# Side-chain preferences at a nanobody–cytotoxin interface

The starting design is a 112-residue nanobody that lies across the N-terminal segment and neighboring helices of its target, a bacterial cytotoxin. Nothing here has been assayed: structures and binding outcomes alike are computed.

Target sequence: MSILRLKMSDETADLIRSLHPDIKRKIKAALQTVLSDPLSGKALKDELEGLQSFKVGKFRVIYKTTKDKGVIEVVTIGPRKTIYEETFRLLKRGKL

Starting design: EVQLVESGGGLVQAGGSLRLSCVASGINIGKDILAWYRQPPGNERDWVATIVVDMTFYADSVKGRFTVSRDNAKNTLYLQMNSLEPEDTATYYCWDSDNDIWGQGTLVTVSS

Numbering is sequential along each chain and follows no antibody scheme. The binder's framework residues Y37, E44, R45, W47 and W102 gather around target residues S2 to R5. Further along, I33 of CDR1, V52 of CDR2, and W95, S97 and D100 of CDR3 meet target R5 to M8. CDR2 also covers the helices, with V53, D54, M55 and F57 spanning a surface of hydrophobic and basic side chains. Each round alters the parent sequence, meaning the best binder design so far.

## The target strand and adjoining helices

Round 1 tests I33W: a far worse binder, by prediction. The isoleucine rests against target K7 and M8, whereas the tryptophan variant cannot be placed reliably on the target. The indole may be too large for the space beside the strand.

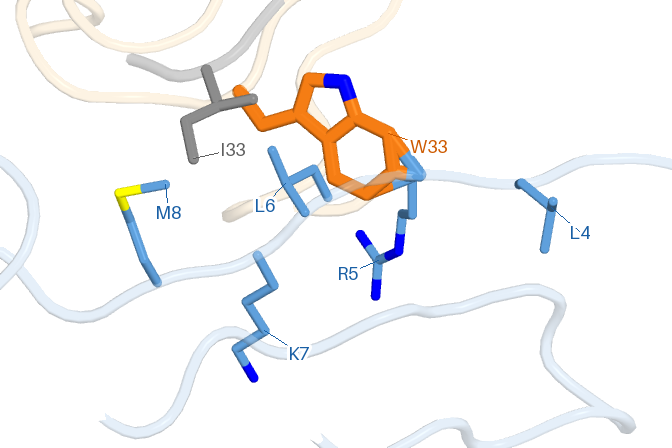
I33W beside target L4 to M8, with the old side chain in gray, the new one in orange and target residues in blue. Each close-up shows one of several predicted models, with close polar atoms joined by dashes; a bond that most other predictions lack is treated as absent in the text.

Round 2 models F57Y, which appears to impair binding severely. The phenylalanine lies against target K28, L31, Q32 and L35, and with tyrosine no dependable binding mode emerges. Since only a hydroxyl is added, crowding or the burial of a polar group near the leucines is a plausible cause.

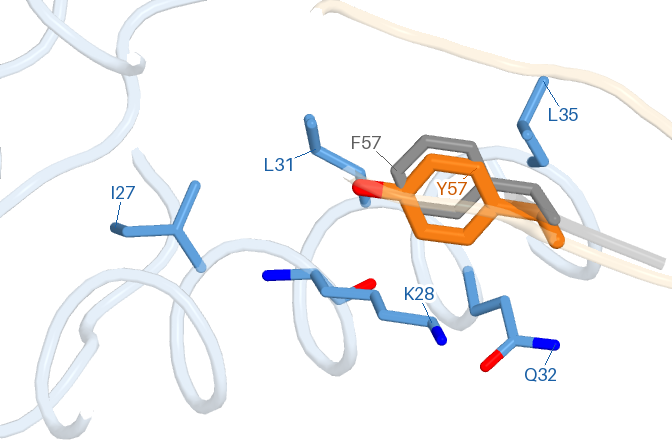
F57Y with target I27, K28, L31, Q32 and L35.

Against the parent sequence, the I33F+W95E variant of round 3 loses heavily on predicted affinity. Binder I33 and W95 together cover target R5, K7 and M8, and the variant's placement is uncertain. Glutamate might complement those basic residues, but it gives up a broad packing surface. Neither substitution can be blamed separately.

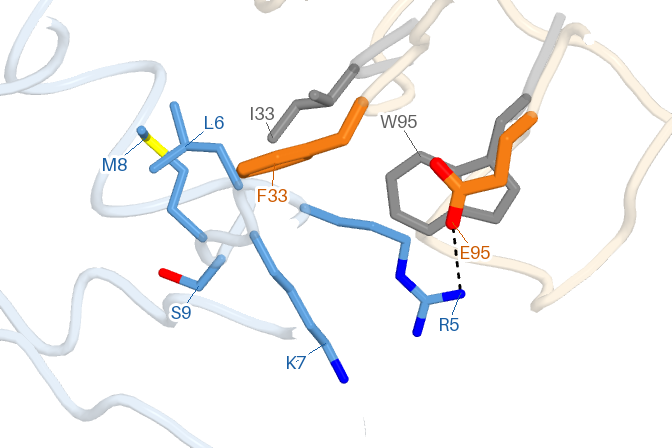
I33F+W95E along target R5 to S9.

In round 4, the expected effect of I33Y+V52Y on affinity is strongly detrimental. Both original side chains touch target M8, and replacing them leaves no convincing complex. Two phenolic rings may overfill a site that accommodates compact aliphatic groups.

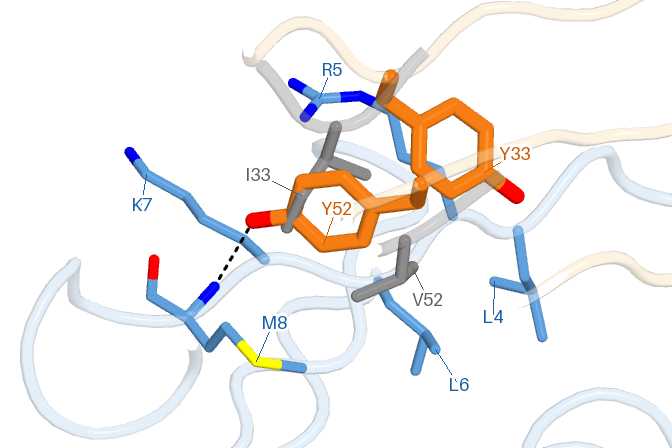
I33Y+V52Y along target L4 to M8.

Round 5 introduces D54Q, giving a much poorer predicted binder. The aspartate forms a salt bridge with target K24, while the glutamine variant has no well-defined position on the target. An amide can hydrogen-bond but cannot offset lysine's charge, which suggests that acidity matters here.

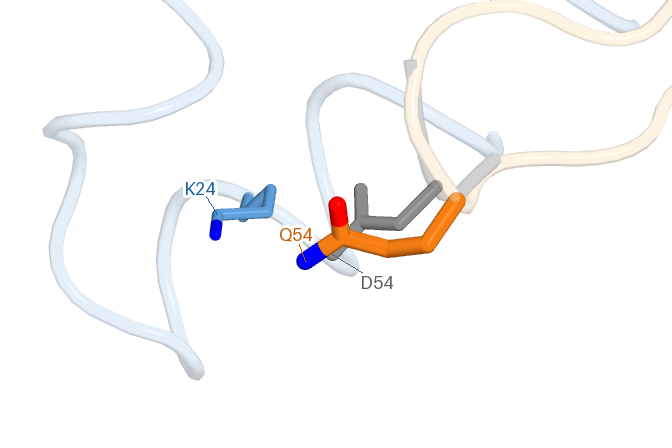
D54Q near target K24.

F57Q+S97I is modeled in round 6 and appears to weaken binding greatly. In the parent, F57 covers the target helix around L31, and S97 hydrogen-bonds to the backbone of target L6. The variant cannot be positioned with confidence; losing the hydrophobic ring, the small polar serine or both could be responsible.

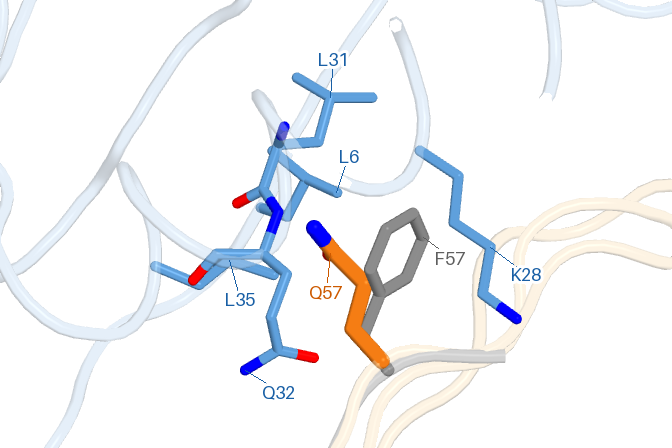
F57Q overlaid on the earlier design's pose, with target L6, K28, L31, Q32 and L35.

## CDR3 and its surroundings

In round 7, T56E+D98Y beats the parent sequence on predicted affinity. Binder D98 sits near the like-charged target D10, whereas Y98 makes no persistent contact, and the backbone of binder S97 gains a hydrogen bond to target K7. Binder position 56 only grazes target K28 before, and K28 and Q32 afterward. Relief of repulsion is a reasonable explanation, although an acid near K28 may also help. Both substitutions are carried forward.

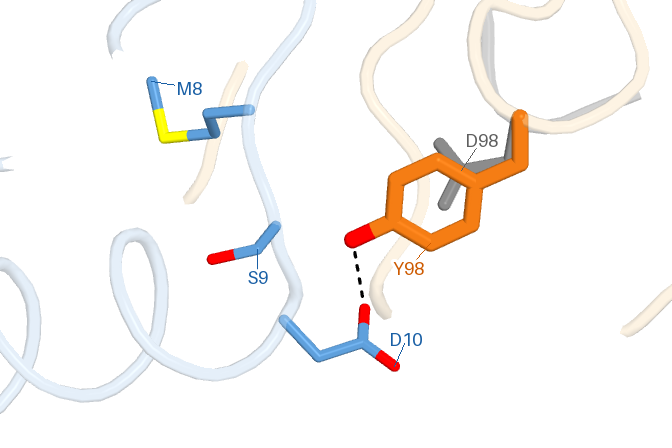
D98Y near target M8, S9 and D10.

The computed effect of W95L on affinity, in round 8, is detrimental. Tryptophan spans target R5 and K7, but leucine reaches only R5. Binder S97 loses its hydrogen bond to K7 and binder W102 its packing against R5, although binder D100 gains a salt bridge to K7. The broad indole seems better suited to lying against these long basic side chains.

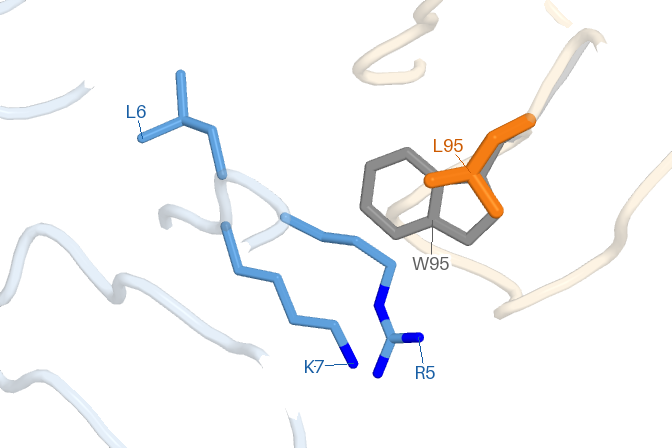
W95L beside target R5, L6 and K7.

Round 9 tests T50L+D100V: a worse binder, as modeled. Binder T50 scarcely reaches target L6, while L50 packs against L6 and L35, and binder W47 adds contact with target L4. However, V100 gives up the salt bridge to target R5, binder W95 leaves target K7, and binder S97 loses its hydrogen bonds to the strand. The added hydrophobic contact apparently cannot repay these losses.

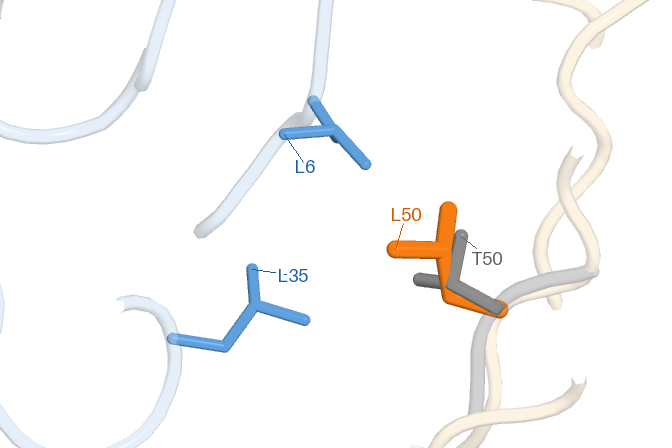
T50L with target L6 and L35.

Round 10 models V52G+S97Q, which appears to damage binding badly. Binder V52 touches target M8, and S97 hydrogen-bonds to target L6 and K7; the variant yields no trustworthy arrangement. Glycine removes packing surface and glutamine may be too long for the serine's site, but their effects are not separated.

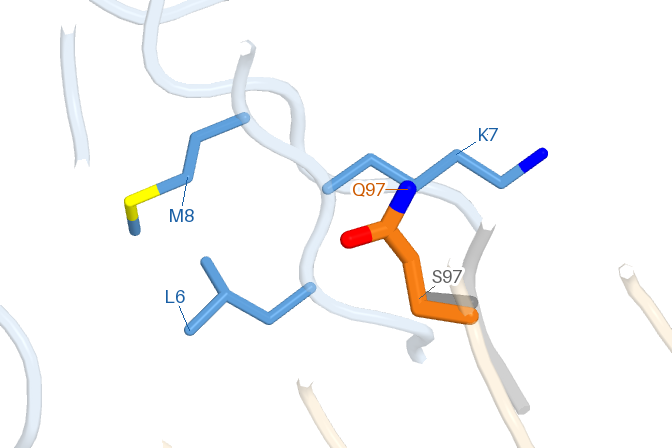
S97Q beside target L6, K7 and M8.

## The helical face and the nearby strand

Compared with the parent sequence, I33W+F57Q falls far behind on predicted affinity in round 11. Binder I33 contacts target L6 to M8 and F57 contacts the target helix from K28 to L35, but the variant's contacts cannot be assigned reliably. I33W was already damaging alone, so this says little about glutamine at position 57.

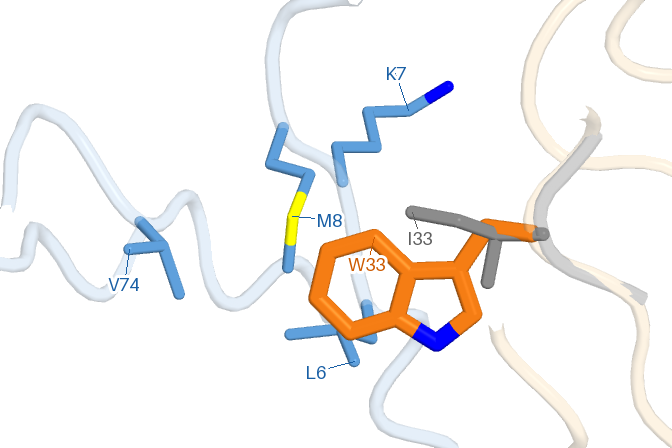
I33W overlaid on the earlier design's pose, with target L6, K7, M8 and V74.

For D54E, in round 12, essentially no effect on affinity is expected. The aspartate's salt bridge to target K24 disappears, glutamate finds no lasting partner, and binder W102 loses contact with target R5. Set beside D54Q, this suggests that negative charge near the basic helix matters more than a particular ion pair. The parent keeps D54.

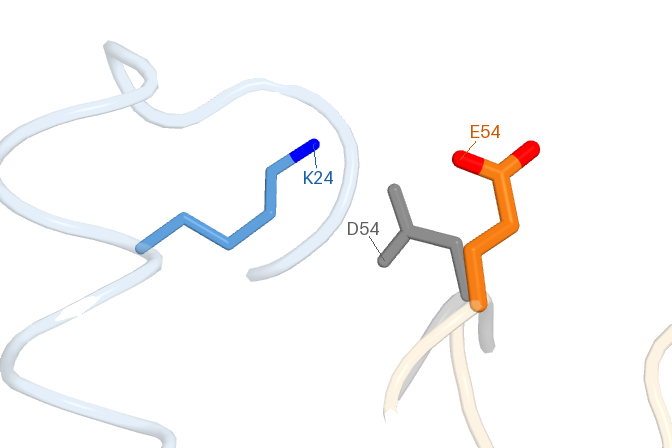
D54E near target K24.

Round 13 introduces F57L: a better predicted binder. Leucine retains contact with target K28 and Q32 but not L31 and L35. Meanwhile, binder V52 gains target L6 and binder V53 gains target I16. A smaller, still hydrophobic side chain may let CDR2 settle more closely elsewhere. L57 enters the parent sequence.

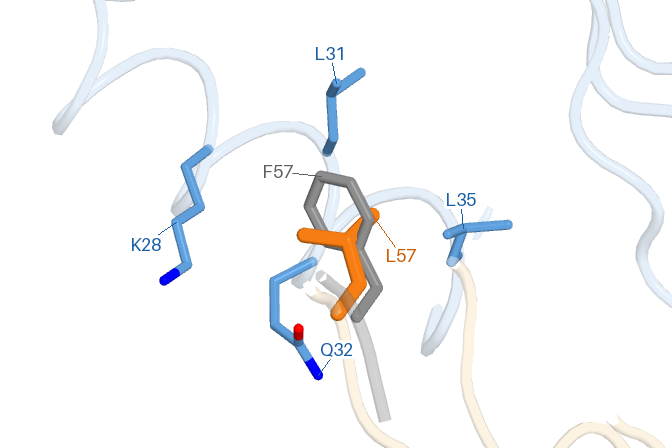
F57L with target K28, L31, Q32 and L35.

The pair modeled in round 14 is I33Y+M55D, and it appears to reduce binding sharply. Binder I33 lies along target L6 to M8 and M55 against target I16 and K28; no credible complex is found for the variant. A ring at position 33 may again cause crowding, and a carboxylate beside I16 would probably be costly to bury.

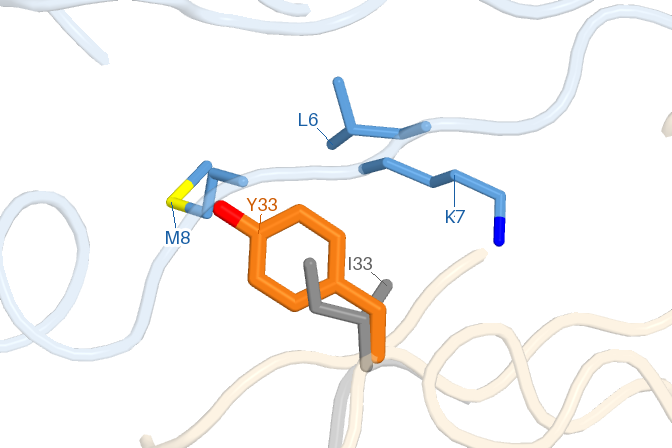
I33Y overlaid on the earlier design's pose, with target L6, K7 and M8.

Against the parent sequence, the Y98H+D100Y variant of round 15 loses on computed affinity. Neither residue at binder position 98 engages the target consistently. Y100 exchanges the salt bridge to target R5 for packing and a hydrogen bond with target K7, which binder W95 no longer touches. As in round 9, losing the acid is a likely cost, though it is not isolated.

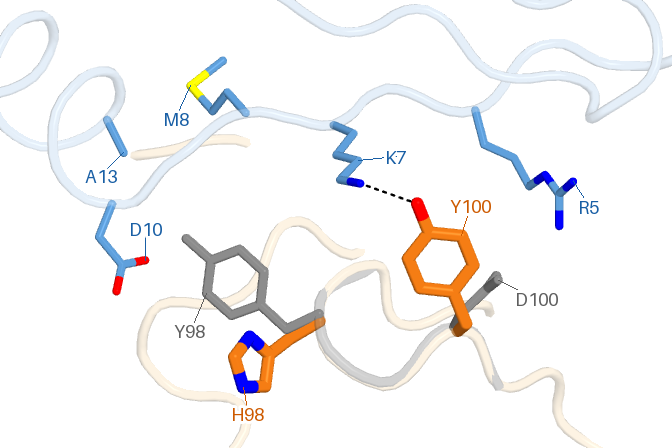
Y98H+D100Y with target R5, K7, M8, D10 and A13.

In round 16, the predicted effect of D54Y on affinity is unfavorable. The salt bridge to target K24 gives way to packing against target R17. Binder residues 55 to 57 gain contacts at target K28 and L31, while binder I33, V52 and V53 lose target M8, L6 and A13, respectively. This again fits a preference for an acid, although the contacts do not explain why tyrosine costs less than glutamine did.

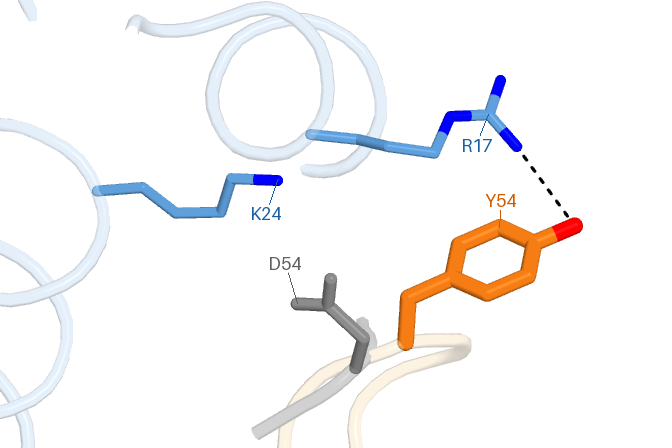
D54Y with target R17 and K24.

Round 17 tests M55L: a better binder, according to prediction. Leucine keeps methionine's contacts with target I16 and K28 and adds K24. Binder D54 now also packs against K24, the backbone of binder E56 hydrogen-bonds to K28, and binder L57 reaches target L31. The branched side chain seems to seat this stretch more snugly on the helices, and it is carried forward.

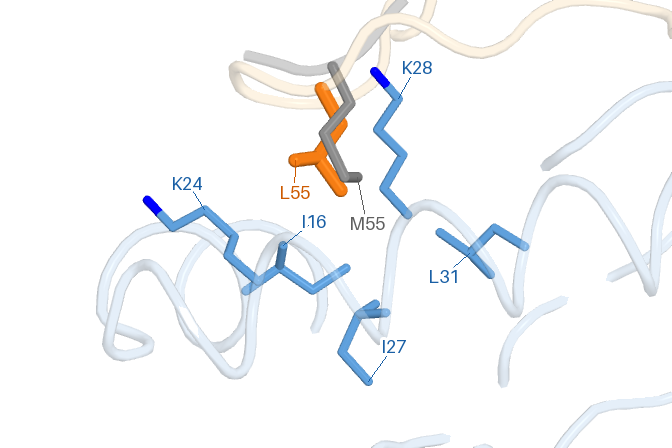
M55L among target I16, K24, I27, K28 and L31.

Round 18 models V52I+D100N, which appears to impair binding greatly. Binder V52 packs against target L6 and M8, whereas I52 only brushes these, A13 and L31. Binder D100, by now paired with both target R5 and K7, becomes an amide that merely hydrogen-bonds to R5, and binder D54 loses its packing against target K24. Poorer fit and lost charge could both contribute.

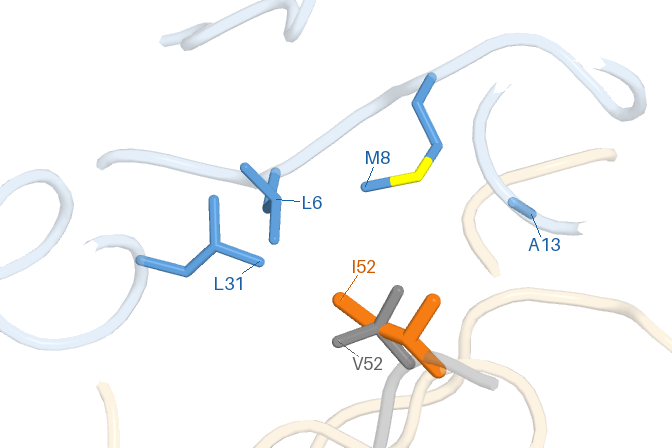
V52I among target L6, M8, A13 and L31.

## The interface as a whole

The best design is that of round 17, T56E+D98Y+F57L+M55L relative to the start, and it is predicted to bind far better, with a confidently modeled interface.

Final design: EVQLVESGGGLVQAGGSLRLSCVASGINIGKDILAWYRQPPGNERDWVATIVVDLELYADSVKGRFTVSRDNAKNTLYLQMNSLEPEDTATYYCWDSYNDIWGQGTLVTVSS

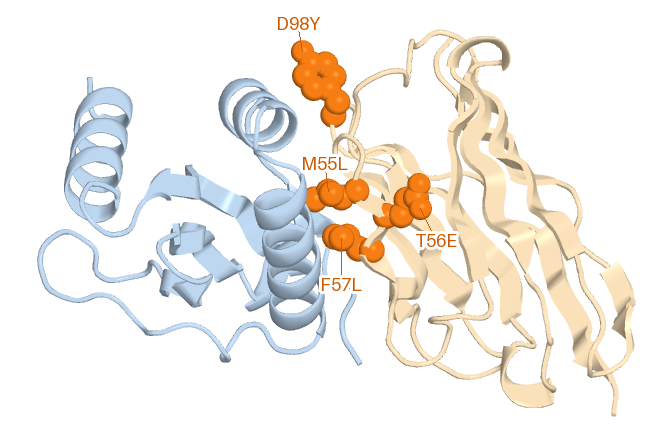
The final complex, with the target in pale blue, the binder in pale orange and side chains that differ from the start as orange spheres.

Along the target strand, the predictions favor compact aliphatic residues at binder positions 33 and 52, near target M8, and tryptophan at 95 across target R5 and K7. They also favor retaining binder S97 and an acidic D100, although these, like V52, are changed only in pairs. Binder Y37, E44, R45, W47 and W102 supply framework contacts, and Y58 a backbone hydrogen bond to target Q32; none is varied.

On the helices, the predictions favor an acid at binder position 54, facing target K24, and leucines at 55 and 57 against target I16, L31 and the side chains of K24, K28 and Q32, with binder V53 packing alongside. Glutamate at 56 and tyrosine at 98, which removes an acid near target D10, are favored jointly. The predictions argue against aromatic bulk at 33, tyrosine at 57, leucine at 95, and the loss of negative charge at 54 or, less certainly, at 100.